# Mutating a minibinder against S-adenosylmethionine decarboxylase proenzyme

The target is S-adenosylmethionine decarboxylase proenzyme from Actinomycetes.

Target sequence: MSIDAGTLQPVGLFTGQHVLAELEGVSAELLDDEQFLTDALNSALDRSQATVCDVISKRFDPQGVTVLALLSESHASLHSYPENGSIFIDVFTCGNRAQPERAVNLLAESLNPTNVNCRTIRRGHDYETGLT

Starting binder sequence: GKSARELLQEMARENGLPPDFSEATEEEAEALIEMASGEMVSASPKEKREFAEIELELRERLHELRRQ

Predicted structure:
């Protein structure tokens, strides 16, 4: 008979955690330093067991940096606004090995913000439980 | 197949967004960025880089608009 496909399929066949953080009160000099931000994001991801495949970045005129880290089945990013002392961080990882909250915490330690707003969202679809 | 840029331009047309990204308004650029980021999730490593480069282009457009 039609089995409960959800119980026979691995739960969370494709699932992930998406950590969204907004930091304020960060040094404008750090927020406009493309190399520093790139290194900080790479280090945070590596120390959080995420596998970084590639990193690209850009510093915008007159200021502000975006870093995009491409992970094997996900991504992470930061977008800085030196004029406001703020930076938006987005770490999305799949599976249970990578620790996206740790990555955000390590990055925040590197930036020494005066205020942190952080939110974790569980993402993905239990695709196989819907086979009915 | 289609390049990442061609795919995103086609998606833009289907959703009433400008396929010439330099013409995007702030809201349109934000929507295009969400599309590119979504495509990165399931993309091959090469395509992930291509979508990421398009995202950077769109964010440059956003920075231009927000300076005005």
């Amino acid at each position: 008979m039609s089995i409960d496909a959800g119980t026979l399929q691995p739960v969370g066949l494709f699932t992930g955690q998406h950590v969204l953080a907004e930091l304020e009160g960060v040094s404008a000099e750090l927020l406009d330093d493309e190399q520093f931000l790139t290194d900080a994001l790479n280090s945070a991801l590596d120390r959080s067991q995420a596998t970084v495949c590639d990193v690209i970045s850009k510093r915008f005129d007159p200021q502000g940096v975006t870093v995009l880290a491409l992970l094997s089945e996900s991504h992470a990013s930061l977008h800085s606004y030196p004029e406001n002392g703020s930076i938006f961080i987005d770490v999305f990882t799949c599976g249970n090995r990578a620790q996206p909250e740790r990555a955000v915490n390590l990055l925040a330690e590197s930036l020494n913000p005066t205020n942190v707003n952080c939110r974790t969202i569980r993402r993905g679809h239990d695709y196989e439980t819907g086979l009915t | 197949g289609k390049s990442a840029r061609e795919l995103l331009q086609e998606m833009a047309r289907e959703n009433g967004l400008p396929p010439d990204f330099s013409e995007a308004t702030e809201e349109e650029a934000e929507a295009l960025i969400e599309m590119a980021s979504g495509e990165m999730v399931s993309a091959s490593p090469k395509e992930k880089r291509e979508f990421a480069e398009i995202e950077l282009e769109l964010r440059e457009r956003l920075h231009e608009l927000r300076r005005q």

None of these binders has been made or tested, and all structures and binding effects are computed predictions.

## Serine 37 to tyrosine

What happens when serine 37, in the binder's second helix, becomes tyrosine?

Prediction: Binding is weaker. Ser37 only grazes the target's His75, and with tyrosine the complex has no reliable structure. The larger ring may be hard to accommodate here. The starting design remains the running best.

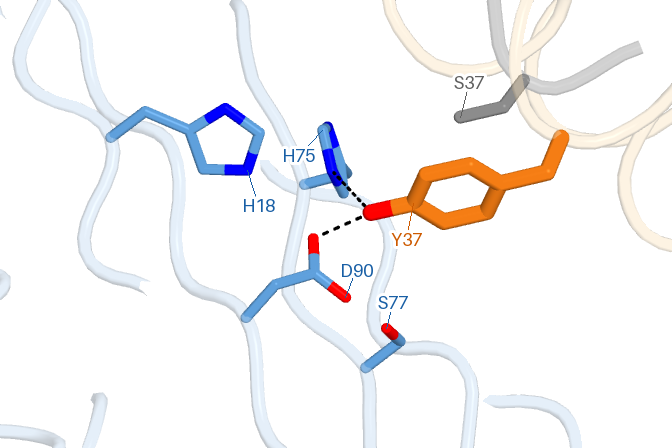
Serine 37 to tyrosine near the target's His18, His75, Ser77 and Asp90, with the old side chain gray, the new one orange and target residues blue. Dashes in these pictures mark polar contacts in a single prediction; the discussion ignores those that don't recur across predictions.

## Leucine 56 to isoleucine

How does changing leucine 56 to isoleucine, in the binder's third helix, affect binding?

Prediction: Binding is stronger, and this mutant becomes the running best. Leucine lies against the target's strand residues Ile56, Lys58, Thr66 and Leu68. Isoleucine keeps the last three, while the binder's Met40 gains contact with target His75. Both side chains are hydrophobic and equal in size, so the earlier branching of isoleucine may simply fit better.

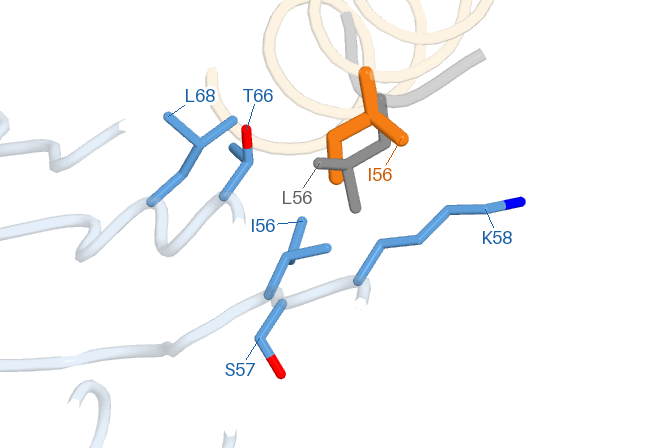
Leucine 56 to isoleucine beside the target's Ile56, Ser57, Lys58, Thr66 and Leu68.

## Arginine 49 to histidine

What follows from mutating arginine 49 to histidine in the third helix?

Prediction: The mutant binds more weakly and is set aside. Both residues rest against the target's Ile56 and Leu70, but arginine's salt bridge to target Asp54 becomes a hydrogen bond. Histidine is shorter and usually neutral, probably making it a poorer partner for the carboxylate.

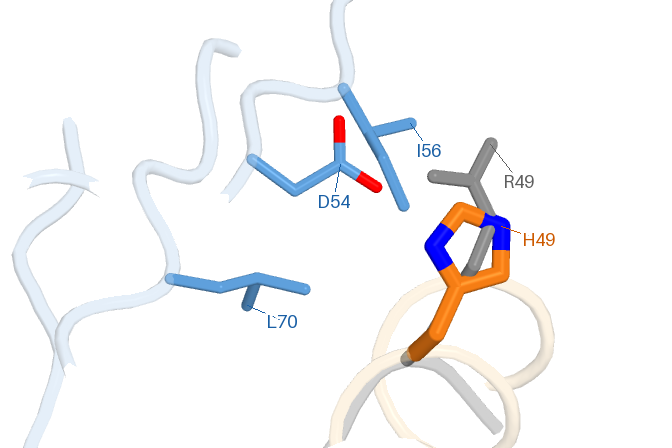
Arginine 49 to histidine with the target's Asp54, Ile56 and Leu70.

## Lysine 48 to leucine

One position earlier, what does lysine 48 to leucine do?

Prediction: Binding is about the same, so Lys48 stays. Leucine retains lysine's contact with the target's Leu70 and adds His75. The binder's Val41 and Arg67 also pick up target Arg123 and Asp61, respectively. These extra contacts bring no clear benefit.

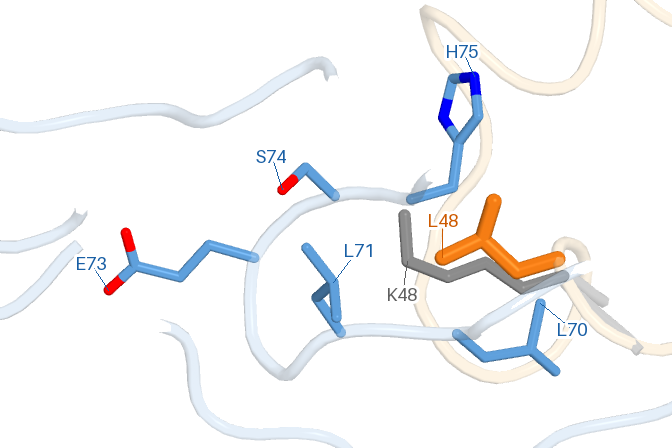
Lysine 48 to leucine near the target's Leu70, Leu71, Glu73, Ser74 and His75.

## Glutamate 55 to glutamine and arginine 59 to tyrosine

How does the binder fare with both glutamate 55 to glutamine and arginine 59 to tyrosine in its third helix?

Prediction: Together they give stronger binding and a new running best. Glu55 rests on the target's Leu68, which Gln55 only brushes. Arg59 contacts target Phe60, Thr66 and His79, hydrogen-bonding to the last, whereas Tyr59 covers Thr66, Leu68 and His79.

Elsewhere, the binder's Ala52 gains target Leu70, and its His63 and Arg66 settle against target Tyr81. Binder Met40 and Val41 lose target His75 and Phe92, respectively. A flat ring plausibly suits the strand surface, but neither mutation can be credited alone.

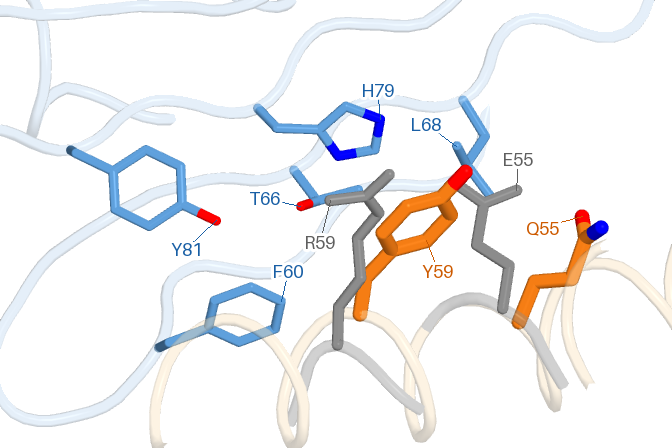
Glutamate 55 to glutamine and arginine 59 to tyrosine with the target's Phe60, Thr66, Leu68, His79 and Tyr81.

## Tyrosine 59 to serine

What if the binder's tyrosine 59 becomes serine?

Prediction: Weaker binding results, and Tyr59 is retained. Serine trades the ring's packing on the target's Thr66, Leu68 and His79 for hydrogen bonds to Thr66 and His79 and a contact with Phe60.

The binder also shifts. Its Ile33 meets target His79, its Glu34 forms a salt bridge with target Arg119, and its Ser37 hydrogen-bonds to target His75, while its Ala52 leaves target Leu70. The new interactions apparently cannot replace the ring's broad coverage.

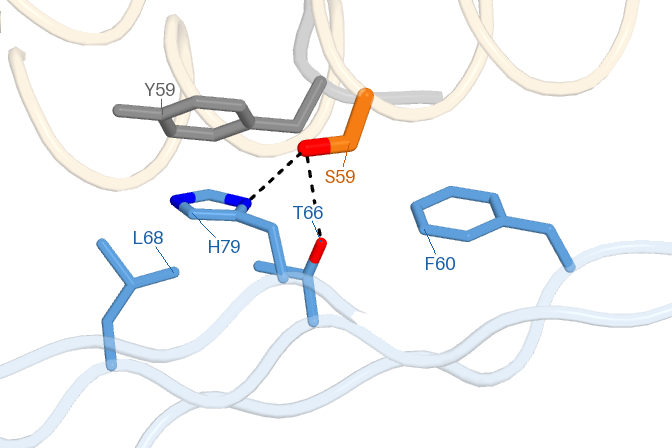
Tyrosine 59 to serine with the target's Phe60, Thr66, Leu68 and His79.

## Serine 37 to tyrosine

With Gln55, Ile56 and Tyr59 in the binder, what does serine 37 to tyrosine do?

Prediction: This time binding is stronger, and Tyr37 joins the running best. Serine has no lasting target contact, whereas tyrosine reaches the target's His75. The same mutation weakens predicted binding in the starting design, so the intervening changes may position the second helix to make use of the ring.

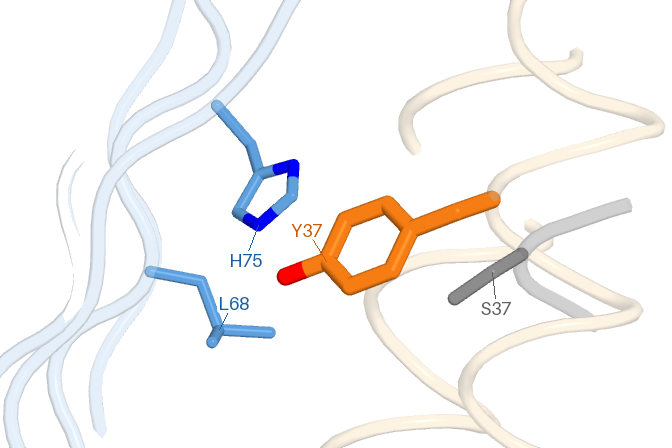
Serine 37 to tyrosine near the target's Leu68 and His75.

## Histidine 63 to phenylalanine

What is the effect of histidine 63 to phenylalanine, late in the third helix?

Prediction: Binding becomes much weaker, so His63 stays. Histidine nestles against the target's Phe60 and Tyr81, but the mutant has no dependable placement on the target. Despite these aromatic neighbours, the site may need histidine's smaller size or its polar nitrogens.

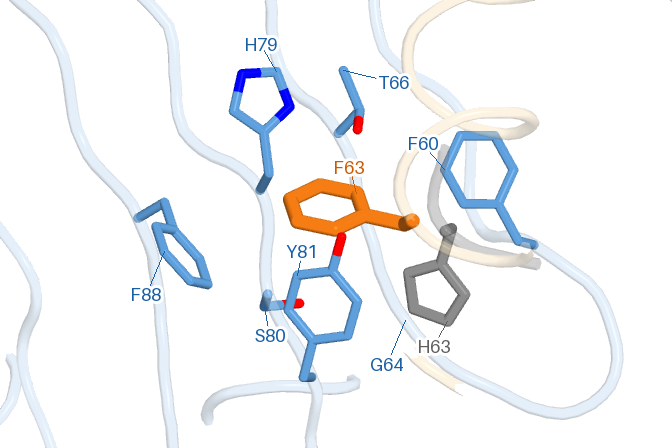
Histidine 63 to phenylalanine, overlaid on the earlier design's pose, near the target's Phe60, Thr66, His79 and Tyr81.

## Tyrosine 59 to phenylalanine

How does the binder respond to tyrosine 59 to phenylalanine?

Prediction: It binds more weakly, and tyrosine is kept. Both rings touch the target's Thr66, Leu68 and His79, so the contacts do not explain the difference. With serine also weaker in the predictions, this position seems to favor ring and hydroxyl together.

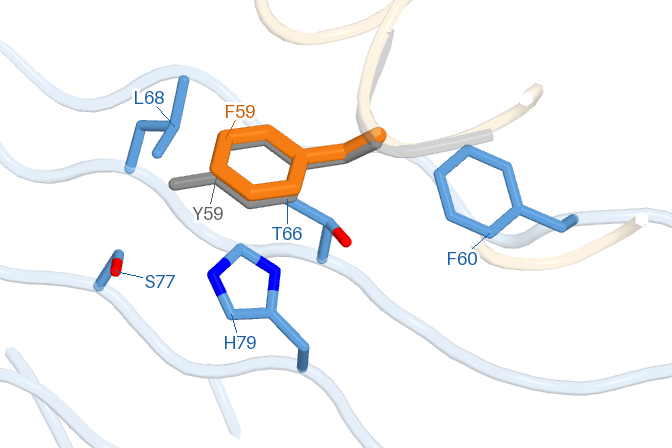
Tyrosine 59 to phenylalanine with the target's Phe60, Thr66, Leu68, Ser77 and His79.

## Leucine 62 to phenylalanine and arginine 66 to methionine

What comes of pairing leucine 62 to phenylalanine with arginine 66 to methionine, near the end of the third helix?

Prediction: The pair makes binding much weaker and is dropped. In the running best, Leu62 skims the target's Tyr81 and Arg66 leans on it, while the mutant's arrangement is uncertain. Added bulk at 62 or the loss of arginine's charged, hydrogen-bonding tip could be responsible, but their effects cannot be separated.

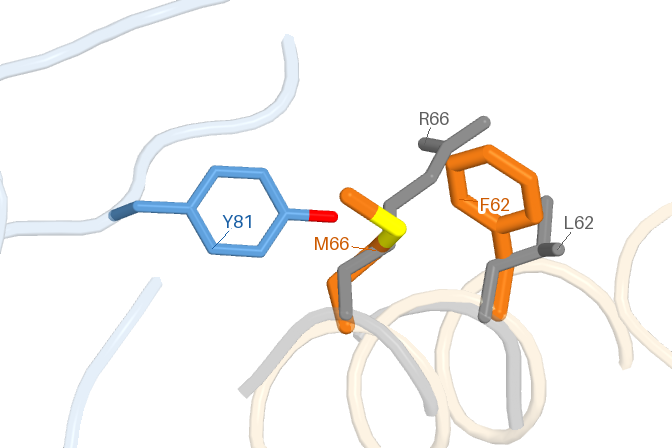
Leucine 62 to phenylalanine and arginine 66 to methionine, overlaid on the earlier design's pose, beside the target's Tyr81.

## Tyrosine 37 to glutamine

In the second helix, what does tyrosine 37 to glutamine do?

Prediction: Much weaker binding follows, so Tyr37 remains. Glutamine still touches the target's His75, and binder Gln55 gains target Leu68, but binder Lys48 loses a hydrogen bond to the backbone of target Ser72. A flexible amide probably covers His75 less well than a ring, though the contacts only partly explain so large a drop.

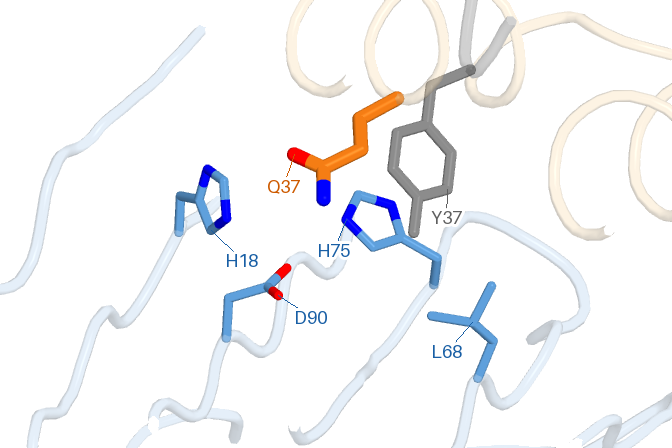
Tyrosine 37 to glutamine near the target's His18, Leu68, His75 and Asp90.

## Arginine 49 to asparagine

What happens when the binder's arginine 49 becomes asparagine?

Prediction: Binding is far weaker, and Arg49 is retained. Arginine forms a salt bridge with the target's Asp54 and lies against its Ile56, while the mutant cannot be placed reliably. Asparagine is short and neutral, so this result, like that for histidine, suggests a need for reach and positive charge.

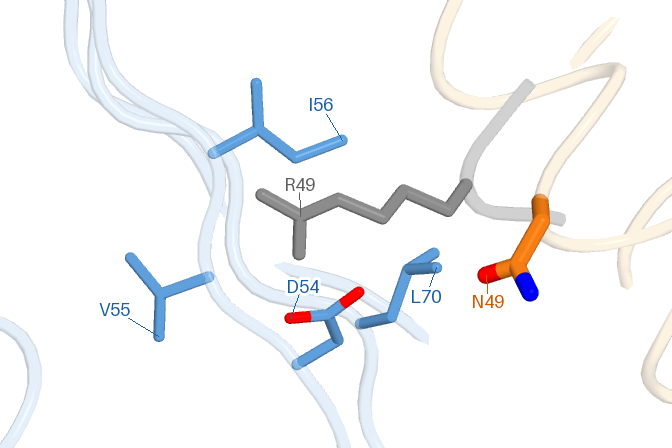
Arginine 49 to asparagine near the target's Asp54, Val55, Ile56 and Leu70.

## Glutamate 53 to glutamine

One helical turn along, how does glutamate 53 to glutamine affect the binder?

Prediction: The mutation gives weaker binding and is not kept. Glutamine rests on the target's Ile56, which glutamate only grazes, but binder Lys48 loses its hydrogen bond to the target's Ser72 backbone. Removing the charge may subtly alter how the helix sits, though the cause is unclear.

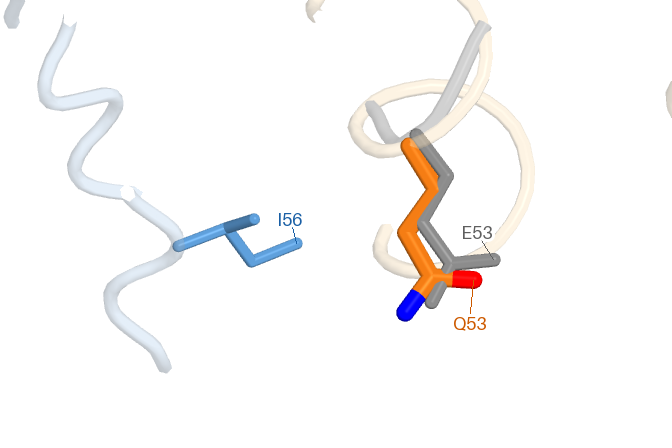
Glutamate 53 to glutamine beside the target's Ile56.

## Isoleucine 56 to lysine

What does isoleucine 56 to lysine do in the binder's third helix?

Prediction: This mutant binds much more weakly and is discarded. In the running best, isoleucine sits among the target's Ile56, Lys58, Thr66 and Leu68, whereas lysine yields no trustworthy complex. It would probably bury a positive charge on a largely nonpolar patch, next to the target's own positive Lys58.

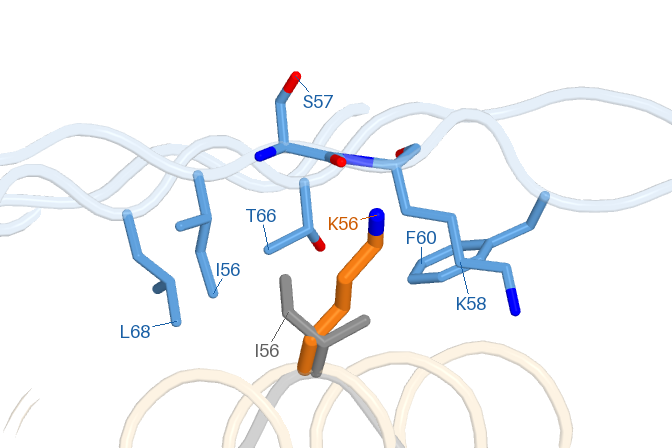
Isoleucine 56 to lysine, overlaid on the earlier design's pose, among the target's Ile56, Lys58, Thr66 and Leu68.

## Arginine 49 to glutamine and isoleucine 56 to leucine

How does the binder fare with arginine 49 to glutamine alongside isoleucine 56 to leucine?

Prediction: Binding is much weaker, and the running best is unchanged. Arg49 normally pairs with the target's Asp54, and binder Ile56 covers the patch around target Thr66 and Leu68. The mutant's contacts cannot be established. Neutral glutamine cannot form the salt bridge, and leucine reverses an earlier predicted gain, so either or both may contribute.

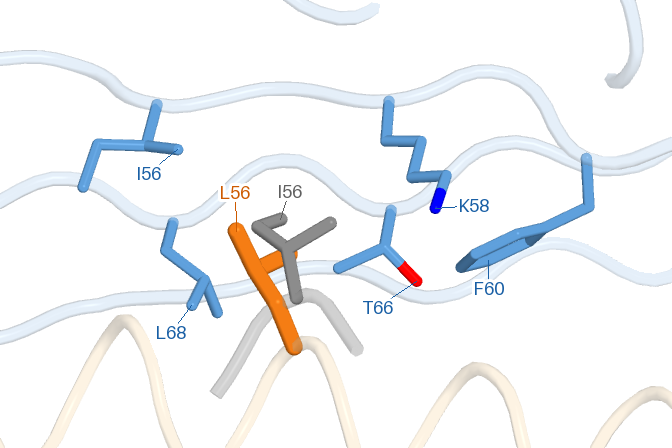
Isoleucine 56 to leucine with the target's Ile56, Lys58, Phe60, Thr66 and Leu68.

## Glutamate 64 to arginine and arginine 67 to leucine

What results from glutamate 64 to arginine with arginine 67 to leucine, near the binder's C-terminus?

Prediction: Binding is stronger, and both mutations enter the running best. Neither residue at 64 holds a target contact. Arg67 touches the target's Pro62 and forms a salt bridge with its Glu83, while Leu67 rests on Tyr81 and Glu83. The binder's His63 gains a hydrogen bond to target Glu83. The new packing and hydrogen bond may outweigh the lost salt bridge, although an indirect contribution from Arg64 remains possible.

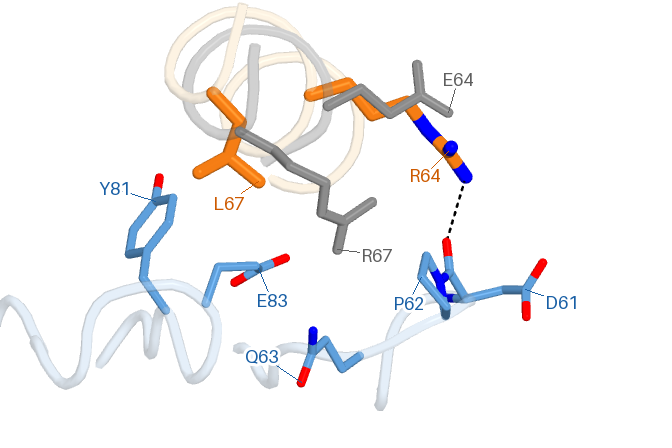
Glutamate 64 to arginine and arginine 67 to leucine near the target's Asp61, Pro62, Gln63, Tyr81 and Glu83.

## The final design

The last mutant is the best overall, with a confidently modelled interface and much stronger predicted binding than the start. It carries Tyr37, Gln55, Ile56, Tyr59, Arg64 and Leu67.

Final binder sequence: GKSARELLQEMARENGLPPDFSEATEEEAEALIEMAYGEMVSASPKEKREFAEIQIELYERLHRLRLQ

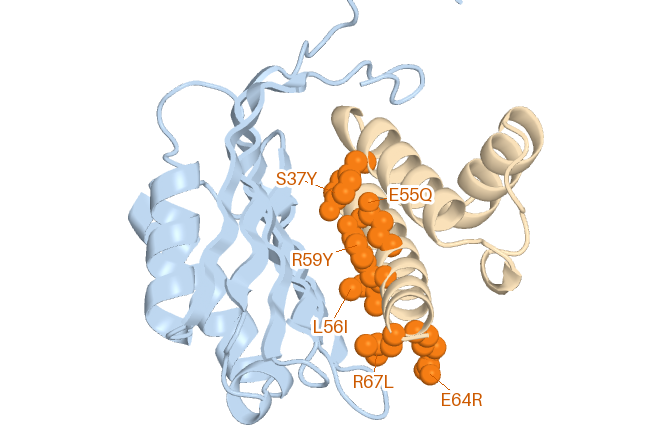
The whole final complex, with the target pale blue, the binder pale orange and side chains that differ from the start as orange spheres.

## What this target wants from a binder

The predictions favor a helix laid across the target's strands, with a nonpolar centre and polar edges. At the centre, binder position 56 does best with isoleucine against the target's Ile56, Lys58, Thr66 and Leu68. Position 59 prefers tyrosine over target Thr66, Leu68 and His79.

At one edge, binder position 49 favors the long, positive arginine opposite target Asp54. At the other, the binder's His63, Arg66 and Leu67 surround target Tyr81, with His63 also hydrogen-bonding to target Glu83. From the second helix, Tyr37 on target His75 helps once Gln55, Ile56 and Tyr59 are present.

The final model also has salt bridges from binder Glu34 to target Arg123 and from binder Glu60 to target Lys58, plus binder Met40 and Ala52 against target Leu70. These binder positions are not probed by mutation.

In the binder, the predictions argue against lysine at 56, shorter neutral residues at 49, glutamine at 37 or 53, serine at 59, phenylalanine at 59 or 63, and Phe62 paired with Met66.